The target is a secretion system C-terminal sorting domain-containing protein from Flavipsychrobacter stenotrophus: MNDVTIIPNPAHNIISVQVTNSNTNGTVELINTIGQLVGKQAISSGTTSMDISALPTGLYIAVVHVNGAMVVKKVQKL

The starting binder is an antibody Fv: VH: DVQLKQSGPGLVQPSQSLSITCTVSGFSLTDSLIHWVRQSPGKGLEWLGVIWTDGKATYNAAFISRLTISKDNSKSQVFFKMNSLQANDTGIYYCGREDQDSDSFYWGQGTSVTVSS VL: DIQMTQTTSSLSASLGDRVTISCRASQDVYKLLNWYQQKPDGTVKLLIYYASSLQSGVPSRFSGSGSGTDYSLTISNLEQEDIATYFCQQDFLIPYTFGGGTKLEIK

Folding the sequences together gives this model.
Amino acid sequence: MNDVTIIPNPAHNIISVQVTNSNTNGTVELINTIGQLVGKQAISSGTTSMDISALPTGLYIAVVHVNGAMVVKKVQKL
Amino acid sequence: DVQLKQSGPGLVQPSQSLSITCTVSGFSLTDSLIHWVRQSPGKGLEWLGVIWTDGKATYNAAFISRLTISKDNSKSQVFFKMNSLQANDTGIYYCGREDQDSDSFYWGQGTSVTVSS
Amino acid sequence: DIQMTQTTSSLSASLGDRVTISCRASQDVYKLLNWYQQKPDGTVKLLIYYASSLQSGVPSRFSGSGSGTDYSLTISNLEQEDIATYFCQQDFLIPYTFGGGTKLEIK
């Protein structure tokens, strides 16, 4: 089972997507509260940084696909 | 211990405003989101809105024209004000604390509101 | 708005039974699905978040499952204190929405 952590939360400009299982690749997608995709990035094991500085203040849903599984986290942009 | 204690009137006349204060303890409003939810006999549970750590609020679009949520971090108080109440606004109004770090959620005791002439 | 449907509005079961309460979303909610317990006195608490994660302090006889649009809450070894109404709720898109509730009674 993969542990996925997104820090900092809340965040101003950058979030780090951390995946503890080091032997797979994946993707992270950011979705706003009305369901629009506003960001997408490939991730690898360890830590991947994602620039969110252009996003409006608000709540976002991070959908992380890794190891054939999906993990969803709420992220607050300041 | 996390607590949310609600105060406010139980009986409101039509067209008047409802004001509820949610006083919190066991956590800081600078670290938590406070949601408002109501329960009515005809519509069940409805999410009304949320106030963010920075004091901005997001509202259910059905209520945005008459609902204001605000807070005072130093007093550990969140304020709910809804204008122009009608009979179908009768119900129980709850505040609730979301802690994003621990994925926990705690409800206040509820405020029973009756709208009658 | 995402509609949440609990087709069973009330359910009777015996002490010790295993019961399952179903919840369907009108679209994928990506496991952003919570279960709440409302006691007869009106107090409400979170049982399950993220479809299957148990809130701290909740007995292990409660469990959640599901993905996509179909979710369920299971109560094993039913106890008297489990008399309550159970609500599902999606927190994927605003407005966050609740199912109509399933009232559980012990016969």

The site combines target strands bearing hydrophobic L59, I61, M70 and V72, charged K74 and polar Q76 with a target loop spanning N32 to G35. HC and LC mark the binder's heavy and light chains, each numbered sequentially. All structures and outcomes here are predictions, with no experimental backing. Each variant is made from, and compared with, the best so far, called the working design.

Problem: Is the LC Y50P, LC L93F variant predicted to bind better or worse than the start?

Solution: Neither, it's about the same. Proline loses LC Y50's hydrogen bonding to the backbone of target M70 and V72. LC F93 covers target I34 and G35 as leucine did, and LC F92 gains contact with target I31. Losses and gains may cancel, and neither substitution is kept.

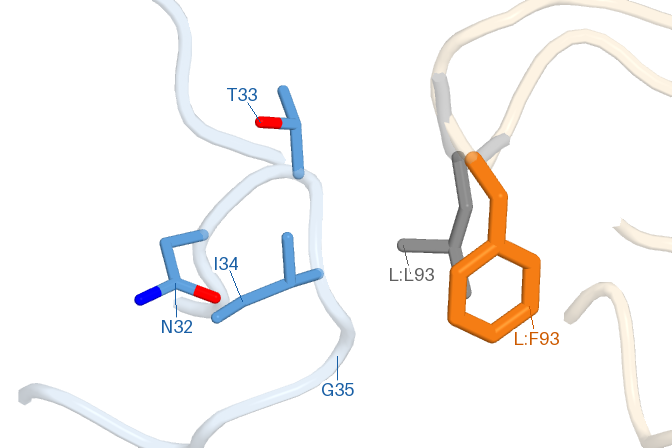
LC L93F beside target N32, T33, I34 and G35, with the old side chain gray, the new one orange and target residues blue. Here and below, any dashes link polar atoms that lie close in one sampled model; the text counts only contacts that most of the models share.

Problem: Are HC D101E and LC L93H likely to strengthen binding?

Solution: No, they probably weaken it. HC D101 only grazes target N9, while LC L93 lies against target I34 and G35. The variant cannot be placed reliably. Polar histidine may suit that greasy patch poorly, but either substitution could be responsible.

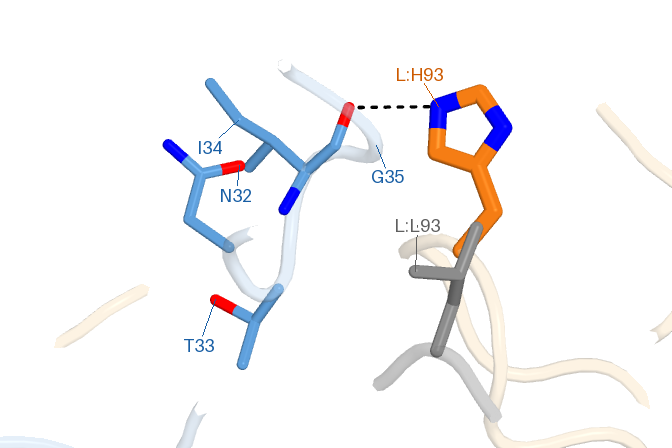
LC L93H beside target N32, T33, I34 and G35.

Problem: Assume HC T58D and LC Y50M are introduced. Is binding predicted to drop?

Solution: No, it's predicted to rise, and both enter the working design. LC M50 trades tyrosine's hydrogen bonding for packing against target V72. HC 58 makes no lasting target contact before or after, so the contacts leave the source of the gain unclear.

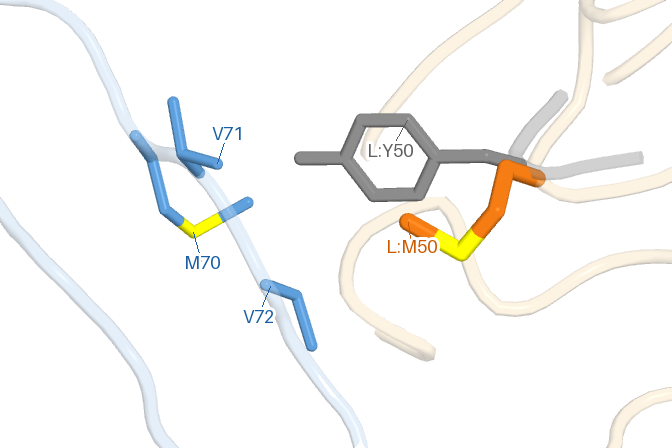
LC Y50M beside target M70, V71 and V72.

Problem: Should we expect better or worse binding from HC E98G with LC L32G?

Solution: Far worse; predicted binding drops sharply. HC E98 forms a salt bridge with target K74, and LC L32 rests on target I61, V72 and K74. Glycines remove both side chains, and no dependable binding pose remains. Lost charge pairing, lost packing and looser loops could all contribute.

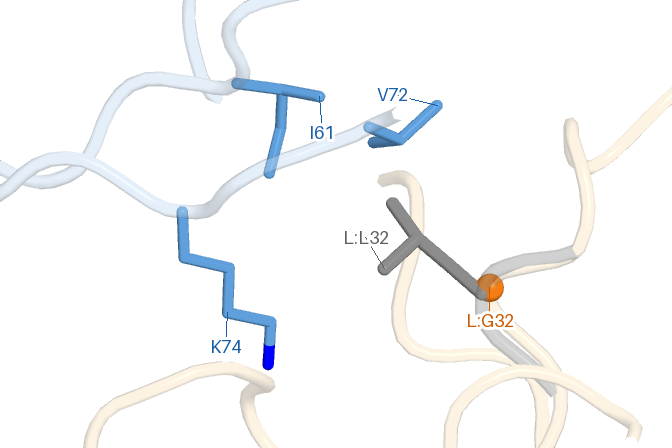
LC L32G, overlaid on the earlier design's pose, with target I61, V72 and K74.

Problem: Is LC Y96F likely to strengthen binding?

Solution: No, it probably weakens it. LC Y96 only brushes target T33 and L59, yet removing its hydroxyl leaves the binder's placement uncertain. Such light contacts don't explain the loss.

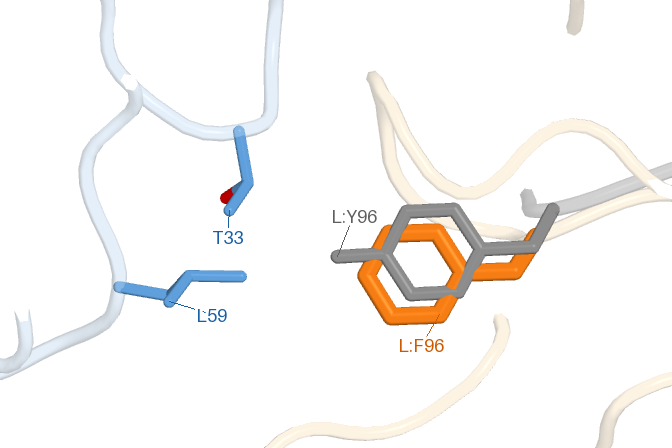
LC Y96F beside target T33 and L59.

Problem: Assume LC L32G and LC Y96L are introduced. Is binding predicted to drop?

Solution: Yes, it's predicted to drop steeply. The leucine covering target I61, V72 and K74 disappears, as does the ring near target T33 and L59, and the complex cannot be modelled with confidence. Both variants containing LC L32G fare very badly, which implicates that leucine without isolating it.

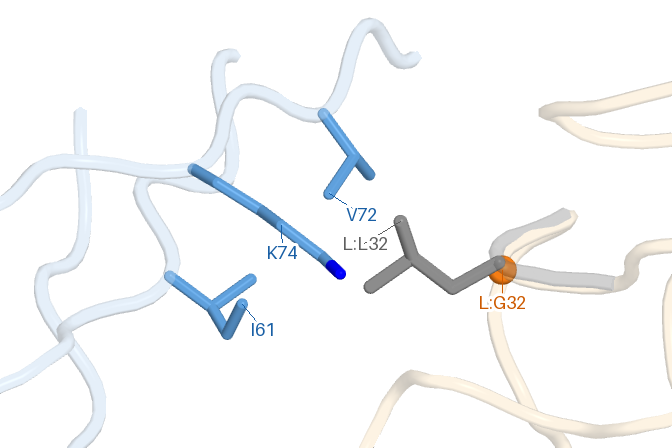
LC L32G, superimposed on the earlier design's pose, with target I61, V72 and K74.

Problem: Is the LC F92L, LC I94M variant expected to bind better or worse?

Solution: Much worse, by prediction. LC F92 sits against target I61. LC I94 contacts target T33 and I34, and its backbone hydrogen-bonds to that of target T33. The variant has no trustworthy pose. Both replacements are hydrophobic, so shape probably matters at one or both positions.

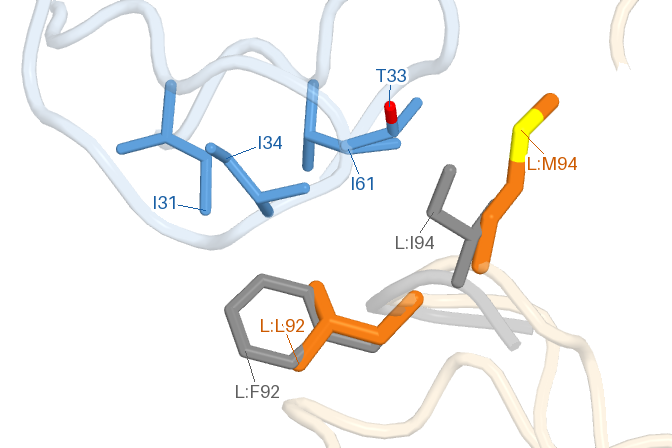
LC I94M and LC F92L beside target I31, T33, I34 and I61.

Problem: Are HC D54N and LC Y96F likely to strengthen binding?

Solution: No, they probably weaken it. HC D54 packs against target T57, whereas asparagine hardly reaches it, and LC F96 loses tyrosine's faint contact with target T33 and L59. LC Y96F is unfavorable alone, so HC D54N need not be at fault.

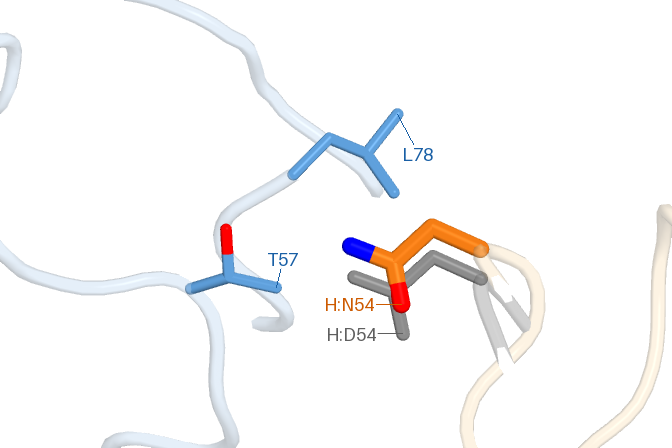
HC D54N beside target T57 and L78.

Problem: Assume HC W52D and LC M50Y are introduced. Is binding predicted to drop?

Solution: No, it's predicted to rise, and both are carried forward. HC W52 lies on target G58 and L59, while aspartate only skims target G58 and Q76. HC L33 gains packing on target L59, and HC Q100 loses it on target Q76. The restored LC Y50 touches target V72 more lightly than methionine. Removing the bulky tryptophan may let neighbors settle closer, though neither substitution is tested alone.

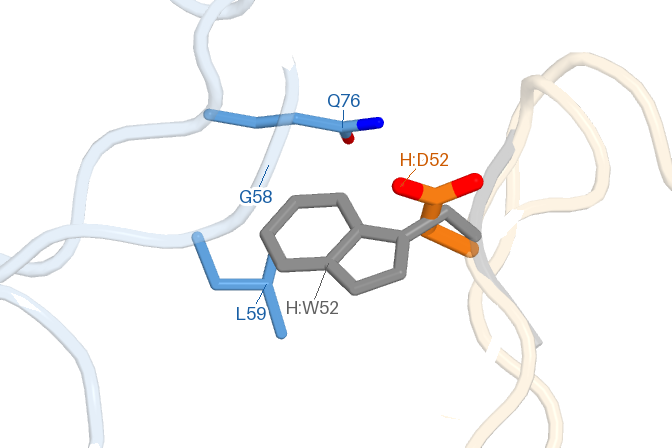
HC W52D beside target G58, L59 and Q76.

Problem: Should we expect HC D52L to bind better or worse than the working design?

Solution: Far better; predicted binding improves greatly, and leucine is kept. Where aspartate made glancing contact, leucine nestles against target G58, L59 and Q76. HC D54 gains target L78 and LC F92 gains target I31, although packing lapses between LC Y30 and target V72, LC L32 and target K74, and LC I94 and target I34. Leucine plausibly covers this largely nonpolar patch without the cost of stripping water from a charge.

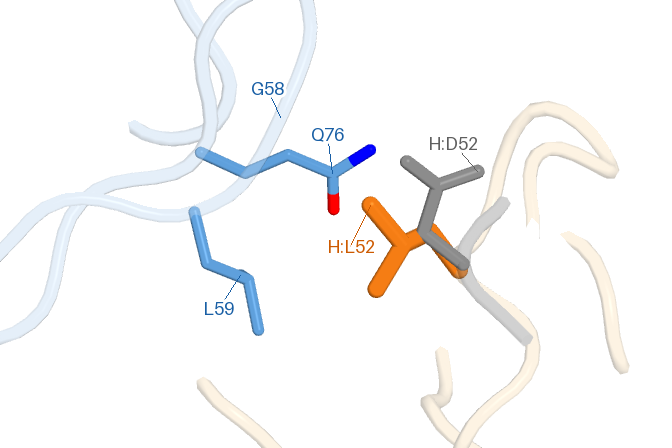
HC D52L beside target G58, L59 and Q76.

Problem: Is HC L52Y likely to strengthen binding?

Solution: No, it probably weakens it greatly. Tyrosine retains target G58 but loses target L59 and Q76. HC D54 also parts from target L78, and LC F92 from target I31. The long, flat ring seems to fit poorly where branched leucine fits well.

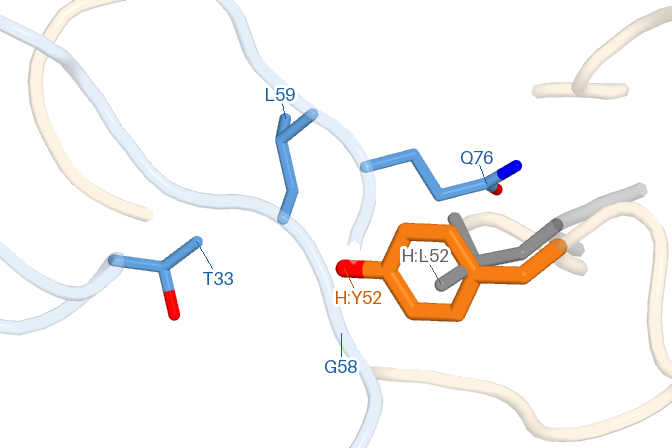
HC L52Y beside target T33, G58, L59 and Q76.

Problem: Assume LC I94G is introduced. Is binding predicted to drop?

Solution: Yes, a large drop is predicted. The backbone hydrogen bond to target T33 survives, but side-chain packing there vanishes, and LC F92 loses target I31. The hydrogen bond alone appears insufficient. Isoleucine probably both supplies contact surface and stiffens the loop.

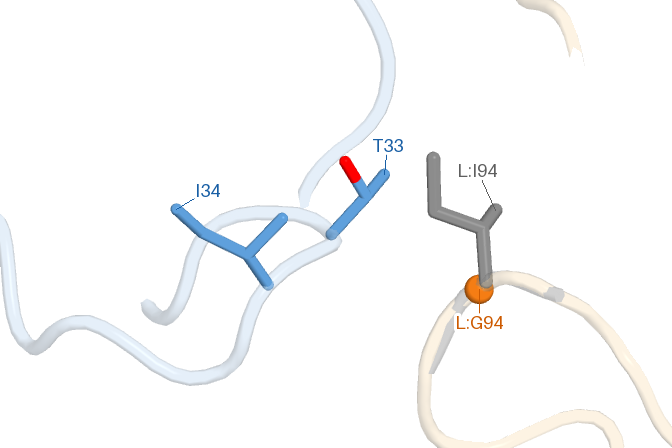
LC I94G beside target T33 and I34.

Problem: Is the HC K56Q, LC F92L variant predicted to bind better or worse?

Solution: Neither, it's about level, so the working design stands. Glutamine preserves lysine's hydrogen bonding to target T57, backbone included. LC L92 keeps target I61 but loses target I31. Meanwhile, HC Q100 gains a hydrogen bond to target Q76, and LC Y30 reaches target V63. Tolerance of LC F92L here hints that LC I94M caused their earlier joint loss, though the background differs.

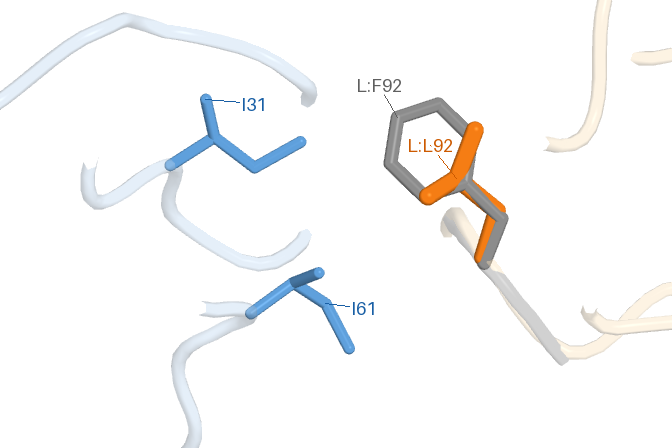
LC F92L beside target I31 and I61.

Problem: Are HC L52Q and LC Y50F likely to strengthen binding?

Solution: No, they probably weaken it severely. Glutamine keeps target G58 but loses target L59 and Q76. Phenylalanine lacks the hydroxyl for LC Y50's hydrogen bond to the target V72 backbone and only grazes that residue. HC L33 loses target L59 and HC D54 loses target L78, while LC I94 regains target I34. The resemblance to HC L52Y points toward lost leucine packing, but LC Y50F may contribute.

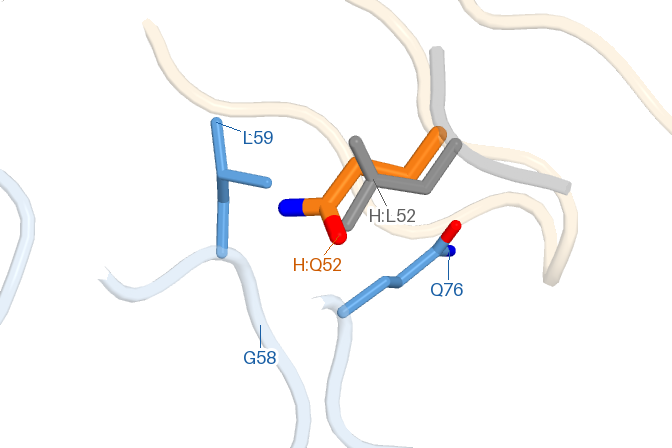
HC L52Q beside target G58, L59 and Q76.

Problem: Assume HC D101W and HC F105Y are introduced. Is binding predicted to drop?

Solution: No, it's predicted to stay level, and neither is kept. Tryptophan leans on target N9, which aspartate scarcely reached. HC Y105 brushes target K74, where phenylalanine had no stable contact. Extra contact with these polar residues apparently adds little.

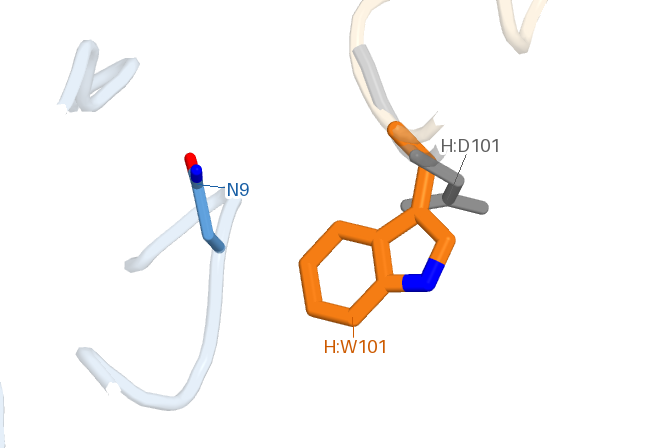
HC D101W beside target N9.

The best design carries HC W52L and HC T58D, with LC Y50 restored, and is predicted to bind far better than the start: VH: DVQLKQSGPGLVQPSQSLSITCTVSGFSLTDSLIHWVRQSPGKGLEWLGVILTDGKADYNAAFISRLTISKDNSKSQVFFKMNSLQANDTGIYYCGREDQDSDSFYWGQGTSVTVSS VL: DIQMTQTTSSLSASLGDRVTISCRASQDVYKLLNWYQQKPDGTVKLLIYYASSLQSGVPSRFSGSGSGTDYSLTISNLEQEDIATYFCQQDFLIPYTFGGGTKLEIK

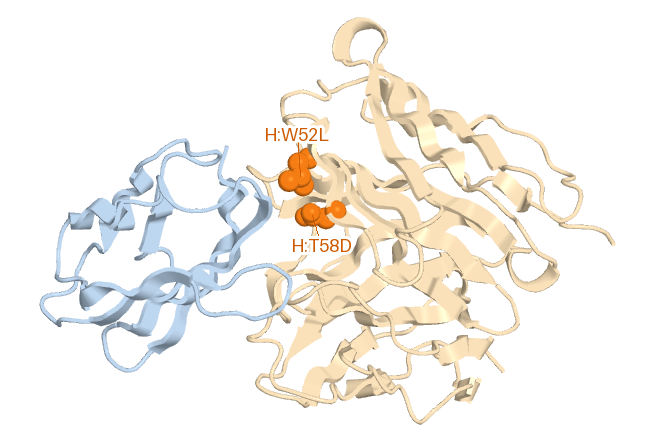
The final complex, with the target pale blue, the binder pale orange and side chains that differ from the start as orange spheres.

For this target, the predictions most clearly favor branched aliphatic side chains at two positions: leucine at HC 52, against target G58, L59 and Q76, and isoleucine at LC 94, against target T33. They also favor keeping tyrosine at LC 96. Paired substitutions suggest, less firmly, keeping LC L32 on target I61 and V72, a hydrophobic LC 93 on target I34 and G35, and acidic HC E98, which joins LC D91 in pairing with target K74. There seems to be latitude at LC 50, for another hydrogen-bond donor at HC 56 and for leaucine-sized hydrophobic groups at LC 92. The predictions argue against charged, polar or bulky aromatic residues at HC 52, and against glycine in place of the side chains that carry the interface.